User: How does one binder satisfy a surface that changes character every few residues? This site on the very short patch repair endonuclease of an Euryarchaeota archaeon sets a greasy strand beside helices carrying both charges, plus a loop with cysteine and proline. My starting point is a nanobody, and residues are counted straight along each chain.
Target sequence: MKLYESPAFRYPDEYLCLVSVMVYRTPPASTPAVRKVMQGNKSKDTAPEIRVRAALREAGFPGYRLHWRIDDEEGRYVCRPDVSYPGRRLAIFVHGCFWHRCPKCDLPLPKSNQDYWKEKFNKNYVRDTTKKAELQRLGWRVLVIWECELPDTRSDELARSLGL
Starting nanobody: QVQLQESGGGLVQAGGSLRLSCAASGNIANALFVGWYRQAPGKERELVAGITKNGILFYADSVKGRFTISRDNAKNTVYLQMNSLKPEDTAVYYCAVDAYYPGSRYESYFYWGQGTQVTVSS

Co-folded model of the target and the binder:
Amino acid sequence: MKLYESPAFRYPDEYLCLVSVMVYRTPPASTPAVRKVMQGNKSKDTAPEIRVRAALREAGFPGYRLHWRIDDEEGRYVCRPDVSYPGRRLAIFVHGCFWHRCPKCDLPLPKSNQDYWKEKFNKNYVRDTTKKAELQRLGWRVLVIWECELPDTRSDELARSLGL
Amino acid sequence: QVQLQESGGGLVQAGGSLRLSCAASGNIANALFVGWYRQAPGKERELVAGITKNGILFYADSVKGRFTISRDNAKNTVYLQMNSLKPEDTAVYYCAVDAYYPGSRYESYFYWGQGTQVTVSS
């Protein structure tokens, strides 16, 4: 799997130094902050997303959709999950730990511009929770896979979590 | 399963205060999110205040500096202290908890209380 660059990447300077070192070398999977920075503002086909797709195919479930548009009952846009099985009403989000504020990682806020980062992360969190609540109201199951979980995620375990 | 029951709503004059409580039947200490939403007639339900598992606090811009969310894990209860209330704060307030399904690593579900009415008169 090849590493991607993101020209819109706006991590604080302390994280940019880590990204330069880790991106140039194949970084260890135990470095969620570096992995998040490598994925930057890229909106699709991130390395974690590609790994989840491969696991789903290996488990025998290749029929997923990517970024499938989901609307509410009035036709208003709700979201485009990273991976979905629309016939099962199953949505899968693959979250970077830095941007989406992983509940399992204790990633610190960047030291500089803390008000900016707090507001940005709050907006992301509100959007993520709003989309999840709306999907569940529409009868969708919602799974969230954090990038820090991927080194330990087996294909059979993922399929079992899907209820397959 | 998590069951949630709100209390502390009522009628209050503008400028007054109320404290909402949300008692949970299930253990919420490891919840991914605990928070308060509100819904006024004809409007969408909106997030008012929340606490993530990592202790990150959220407040809607309309309530910053006036509302304070807190939790007491020993009492399995979430609170919303509402000060300097305005007529536009009139709504049904819902407690919400996002908790994992038993045995799941990836799937969590939002549990909602039945709501408590807050009415702020001018």

Reply: The modelled nanobody splits the work. Y106 in CDR3 covers the target's L143, I145 and L158, while D98, R105 and E107 pair with its K132, E157 and R141. CDR1 and CDR2 lie over Y125 and P103. Structures and outcomes alike are computed here; no experiment has confirmed them.

User: The first candidate makes two CDR3 substitutions, R105P and S108T. R105 has a salt bridge with the target's E157; S108 hydrogen-bonds K132 and, through its backbone, Q136. Is this a stronger binder than the baseline, a weaker one, or neither?

Reply: Neither; it is predicted to bind about equally well, so the baseline stays. P105 only grazes E149, E157 and S161. T108 keeps both of the old hydrogen bonds and adds backbone pairing with V142, which may offset the lost salt bridge.

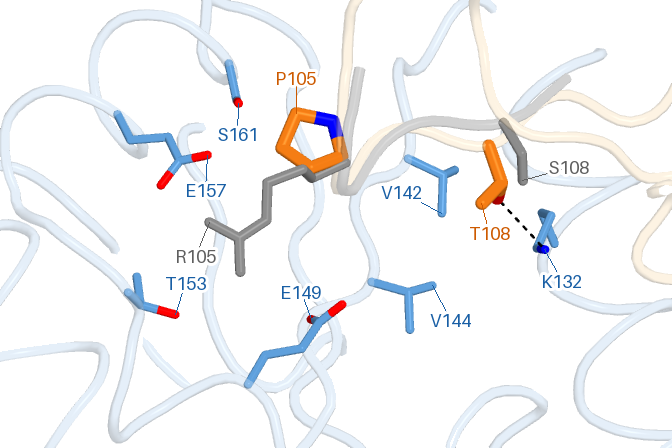
R105P and S108T near target residues K132, V142, E157 and S161, with old side chains gray, new ones orange and the target blue. These views use one predicted model apiece and draw its polar contacts as dashes; some don't hold up in repeat predictions, and the text doesn't count them.

User: Next, L32I in CDR1 with Y109P in CDR3. L32 rests on the target's P103, and Y109 on Q136. Briefly: this pair and binding?

Reply: Predicted to impair it, badly. The baseline is unchanged. The model doesn't place this candidate reliably, so its contacts can't be read. Proline's rigidity may disturb CDR3 at 109, but L32I came along and the two can't be separated.

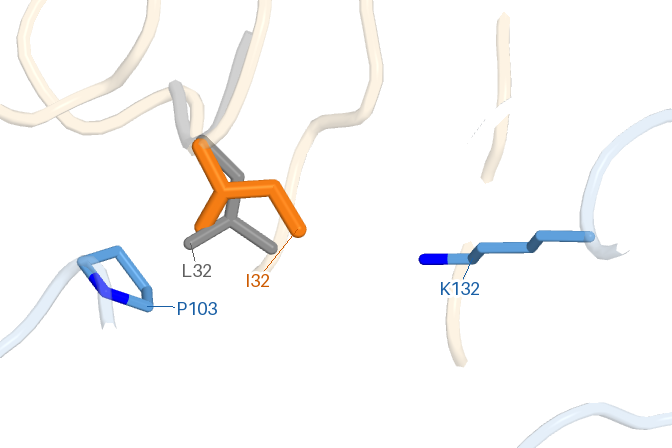
L32I laid onto the earlier design's pose, near target residues P103 and K132.

User: Now N54L in CDR2 and F110E in CDR3. N54's side chain hydrogen-bonds the backbone of the target's C102 and touches P103. F110 lies on T129 and K132, with a backbone hydrogen bond to Q136. Would I regret ordering this, binding-wise?

Reply: Probably; predicted binding gets far worse, and the baseline holds. Again there is no trustworthy placement to inspect. One likely factor is that leucine's side chain cannot hydrogen-bond as asparagine's does, though F110E may matter as much.

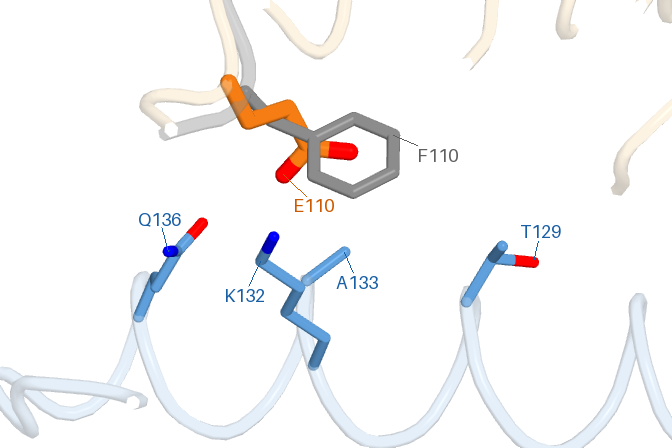
F110E laid onto the earlier design's pose, near target residues T129, K132, A133 and Q136.

User: Consider F33W in CDR1 plus E107I in CDR3. F33 sits on the target's Y125; E107 forms a salt bridge with R141 and touches L143. How does this candidate bind compared with the baseline?

Reply: More weakly, by prediction, so it isn't carried forward. W33 reaches Y125 and T129, and I107 covers L143, I145, S161 and L162. R105 also gains a salt bridge with E149. But S108 loses its hydrogen bonds to K132 and Q136, and Y106 loses L143. Isoleucine has no charge to offer R141, a plausible part of the cost.

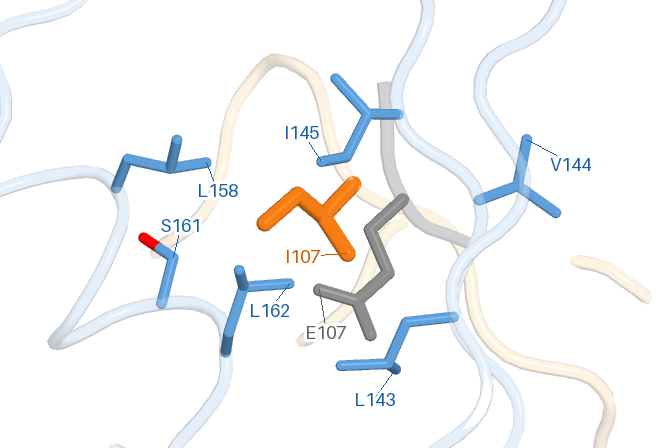
E107I with the old binder laid onto the new pose, near target residues L143, I145, L158 and L162.

User: What about two CDR3 changes, Y106D and Y109Q? Y106 covers the target's L143, I145, E149, L158 and S161, pairs backbones with V144 and hydrogen-bonds T153. Y109 rests on Q136. Stronger, weaker or equivalent?

Reply: Weaker, the model predicts, and the baseline remains. The binder settles differently: D106 forms a salt bridge with R141 and keeps only L143 from its old set, while Q109 just brushes K132 and Q136. R105 trades E157 for L143 and the backbone of V144, and E107 loses R141. A small, charged aspartate probably can't cover the greasy patch as tyrosine does.

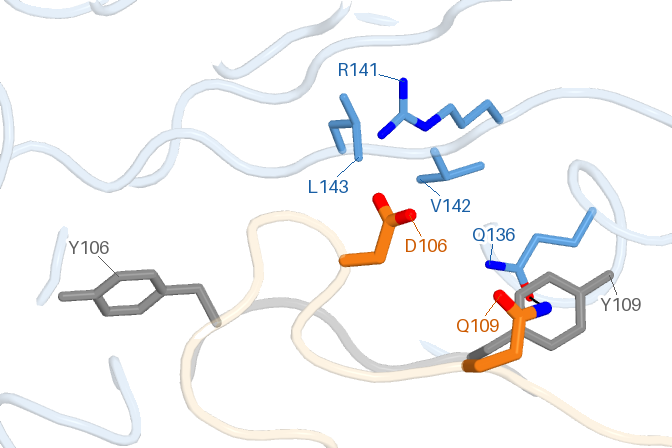
Y106D and Y109Q with the old binder laid onto the new pose, near target residues Q136, R141, V142 and L143.

User: Then F33E in CDR1, N54Y in CDR2 and E107S in CDR3. The old residues touch the target's Y125, C102 with P103, and R141 with L143, respectively. Briefly: effect on binding?

Reply: Impaired, by prediction; the baseline stands. E33 keeps Y125 and adds a hydrogen bond to it. Y54 still lies on P103 but loses the bond to C102, and S107 keeps L143 without the salt bridge to R141. S108 also lets go of K132. Lost polar and charged partners are the likely theme, though no single substitution can be blamed.

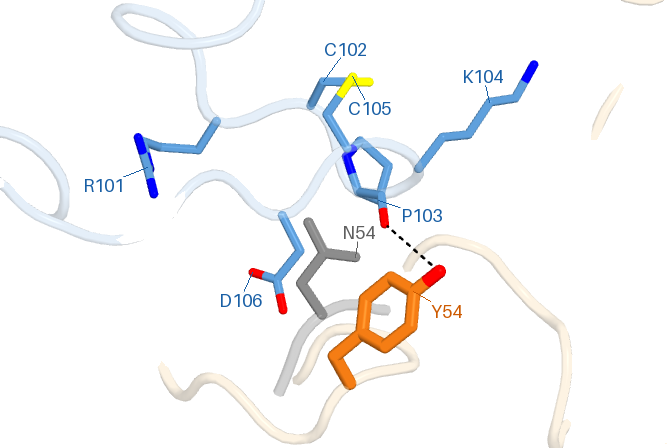
N54Y near target residues R101, C102, P103 and D106.

User: Next come N54D and L57M in CDR2, with D98L in CDR3. N54 holds C102 and P103 of the target, L57 only skims N122, and D98 has a salt bridge with K132. Is it one I'd regret ordering?

Reply: Probably; the prediction is far worse binding, and the baseline is kept. The binder shifts, leaving D54 and L98 without lasting target contacts, while M57 skims N122 as before. S108 loses K132 too. Uncharged leucine can't pair with that lysine, but the three changes can't be untangled.

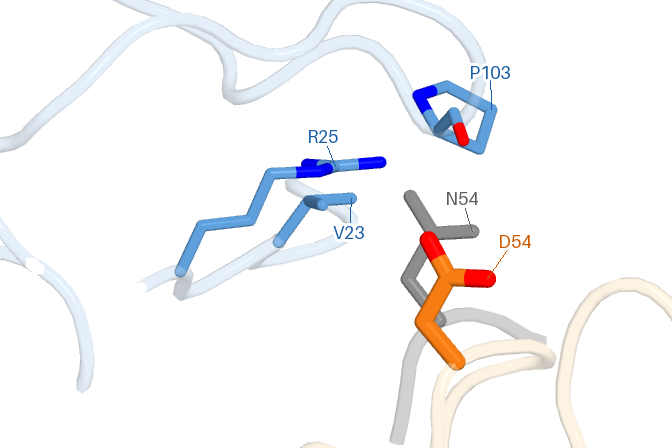
N54D with the old binder laid onto the new pose, near target residues V23, R25 and P103.

User: Try T52I in CDR2 with Y109E and F110H in CDR3. T52 touches the target's Y125, Y109 touches Q136, and F110 covers T129 and K132 with a backbone bond to Q136. How does it bind relative to the baseline?

Reply: Less tightly, according to the prediction, so the baseline stays put. Yet much survives: I52 still meets Y125, E109 still meets Q136, and H110 keeps T129 and the backbone bond while swapping K132 for A133. N54 loses P103. These modest changes don't clearly explain the drop.

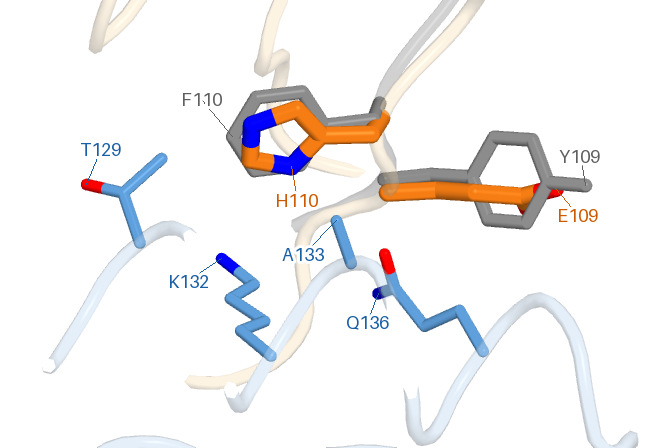
Y109E and F110H near target residues T129, K132, A133 and Q136.

User: Back to two CDR3 positions, with R105Q and S108Y. R105 pairs with the target's E157; S108 bonds to K132 and, by backbone, Q136. A stronger binder, a weaker one, or neither?

Reply: A weaker one, as modelled; the baseline is retained. Q105 merely grazes E149 and E157. Y108 lies on K132 and V144, keeps Q136 and pairs backbones with V142, while W112 gains A133. D98, however, loses K132. Tyrosine's bulk may suit position 108 less well than a small polar residue, but R105Q clouds the comparison.

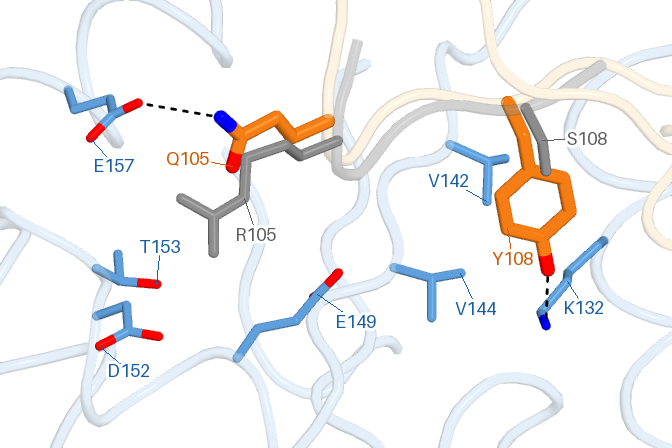
R105Q and S108Y near target residues K132, V142, V144 and E157.

User: Now K53S in CDR2 with D98L and R105P in CDR3. K53 lies on the target's P103, while D98 and R105 form salt bridges with K132 and E157. Briefly: this trio and binding?

Reply: Worse, by prediction, and not adopted. The binder shifts. S53 and P105 make only glancing contact, with P103 and with E149 and S161; L98 has no lasting contact, and N54 leaves P103. Losing two charge pairs together is a plausible cause, though K53S may contribute.

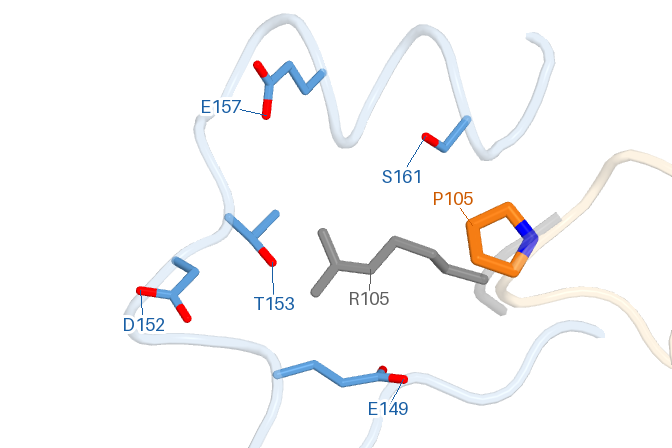
R105P near target residues E149, T153, E157 and S161.

User: Two CDR2 substitutions next, T52N and I56D. T52 rests on the target's Y125, and I56 scarcely meets R101. Would ordering this be a regret?

Reply: No; binding is predicted to improve, and this candidate becomes the baseline. N52 keeps Y125, and D56 forms a salt bridge with R101, a sensible match of opposite charges. L47 also reaches T129, and Y59 adds a backbone hydrogen bond to N122. E44 now sits near D72, both negative. T52N may share the credit.

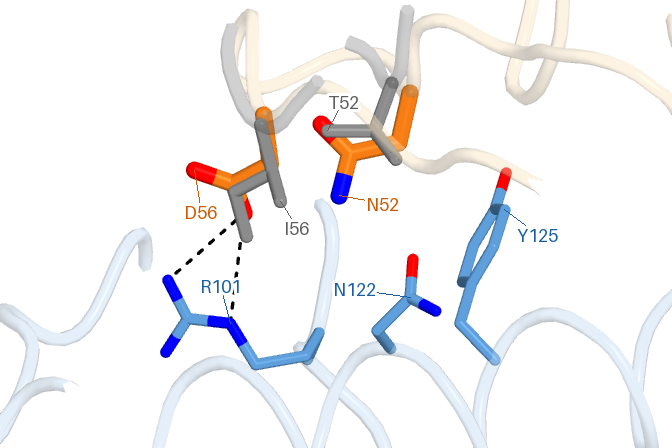
T52N and I56D near target residues R101, N122 and Y125.

User: From that baseline, take D56I in CDR2 and Y100L in CDR3. D56 holds the target's R101; Y100 only brushes K104. How does the candidate compare?

Reply: It is expected to bind more weakly, so D56 and Y100 stay. Neither new side chain keeps a lasting target contact. L32 loses P103, L47 loses T129, and N54 loses its bond to C102. Removing the charge opposite R101 probably hurts, but Y100L prevents a clean verdict.

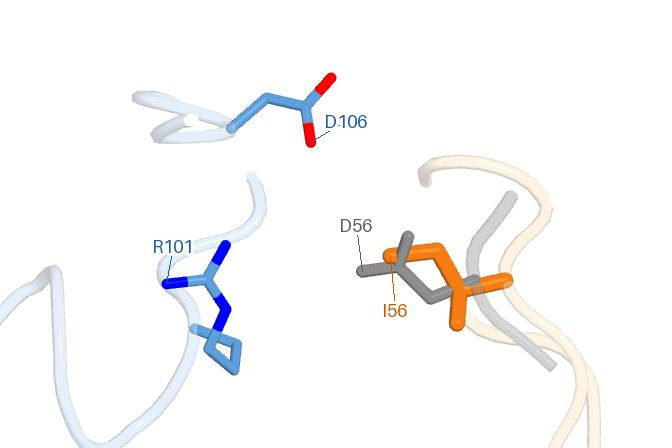
D56I near target residues R101 and D106.

User: Now F33N in CDR1 with S108T in CDR3. F33 currently touches the target's Y125 and T129; S108 bonds to K132 and, by backbone, Q136. Stronger, weaker or equivalent?

Reply: Stronger, in the prediction, and the new baseline. N33 stays on Y125 and adds a hydrogen bond to it. T108 keeps K132 and pairs backbones with V142, but gives up Q136. Nearby, F58 gains F121, while N52 loses Y125. Asparagine's polarity may help at 33, though the model can't say which substitution matters more.

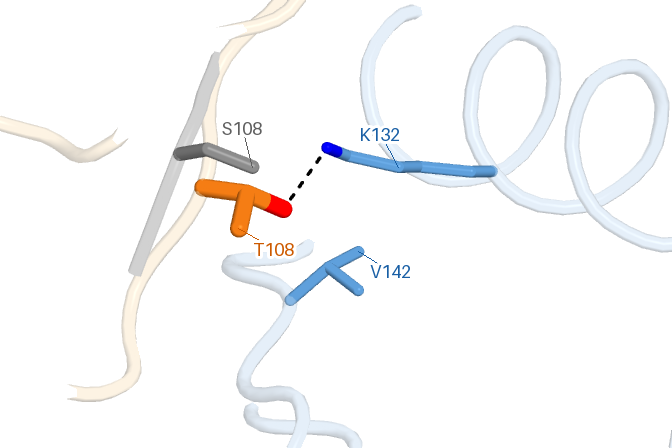
S108T near target residues K132 and V142.

User: Next, K53A in CDR2 with D98L and S104N in CDR3. K53 lies on the target's P103, D98 pairs with K132, and S104 just skims S161. Briefly: binding?

Reply: Improved, by prediction; all three are carried forward. A53 stays on P103, and L98 has no lasting contact. N104 rests on S161 and its side chain hydrogen-bonds that residue's backbone, a likely help given asparagine's polarity. Y100 gains a hydrogen bond to W146, and T108's side chain one to the backbone of V142. The salt bridges of D98 and D56 are both lost, so the gain isn't simply more charge pairing.

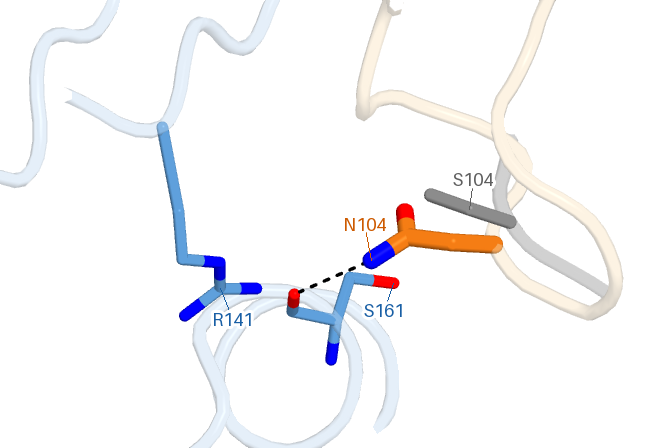
S104N near target residues R141 and S161.

User: And N54L in CDR2 with F110G in CDR3? N54 bonds to the target's C102 backbone and touches D106. F110 covers T129, K132, A133 and Q136, with its backbone bond to Q136. One to regret?

Reply: Probably; predicted binding falls by a large margin, and the baseline stays. The binder lands elsewhere, with L54 on A47 and G110 barely meeting T26 and K111. Glycine has no side chain to replace phenylalanine's broad contact, a likely contributor alongside N54L.

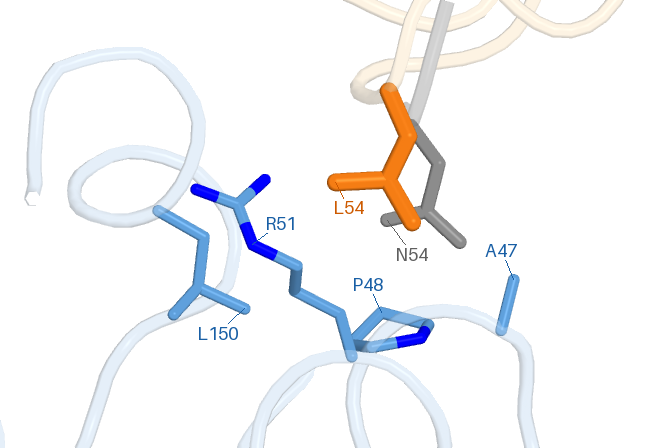
N54L with the old binder laid onto the new pose, near target residues A47, P48, R51 and L150.

User: Which design finishes best, and what does this target want?

Reply: The best is the baseline carrying F33N, T52N, K53A, I56D, D98L, S104N and S108T, predicted to bind far better than the start.
Final design: QVQLQESGGGLVQAGGSLRLSCAASGNIANALNVGWYRQAPGKERELVAGINANGDLFYADSVKGRFTISRDNAKNTVYLQMNSLKPEDTAVYYCAVLAYYPGNRYETYFYWGQGTQVTVSS

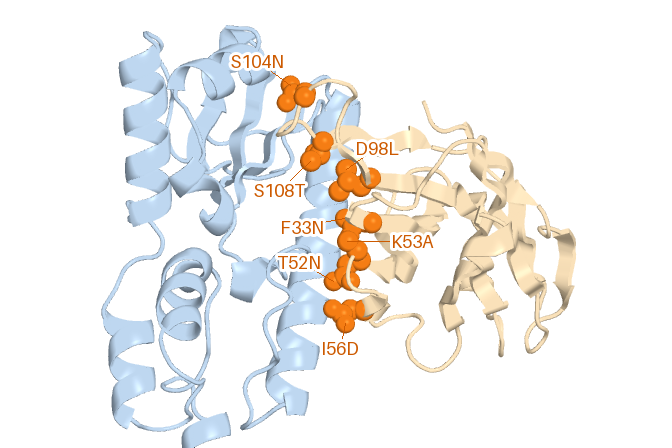
The whole final complex, target pale blue and binder pale orange, with side chains that differ from the start as orange spheres.

The predictions favor keeping a large aromatic at 106 over the target's L143, I145 and L158, and a negative charge at 107 for R141. They favor asparagine at 54 for the C102 backbone: leucine, tyrosine and aspartate all came with losses. Phenylalanine at 110 and tyrosine at 109 also look worth keeping, since every replacement tried sat in a weaker candidate. All these losses came in combinations, so each position's share is uncertain.

Small polar residues look favorable at 33, facing Y125, at 104, facing S161, and at 108, beside V142. Threonine at 108 merely held level in one pairing, however, so its own benefit is unproven. At 53, alanine keeps P103 covered.

Charge needs more caution. Aspartate at 56 arrived with a gain and its removal with a loss, yet its salt bridge to R101 is absent from the best design. Leucine at 98 appeared in both weaker and stronger candidates, so the bond to K132 seems dispensable in the right setting. Arginine at 105 still pairs with E157, though proline there once cost nothing overall. What the predictions most disfavor is disturbing 54 together with 110.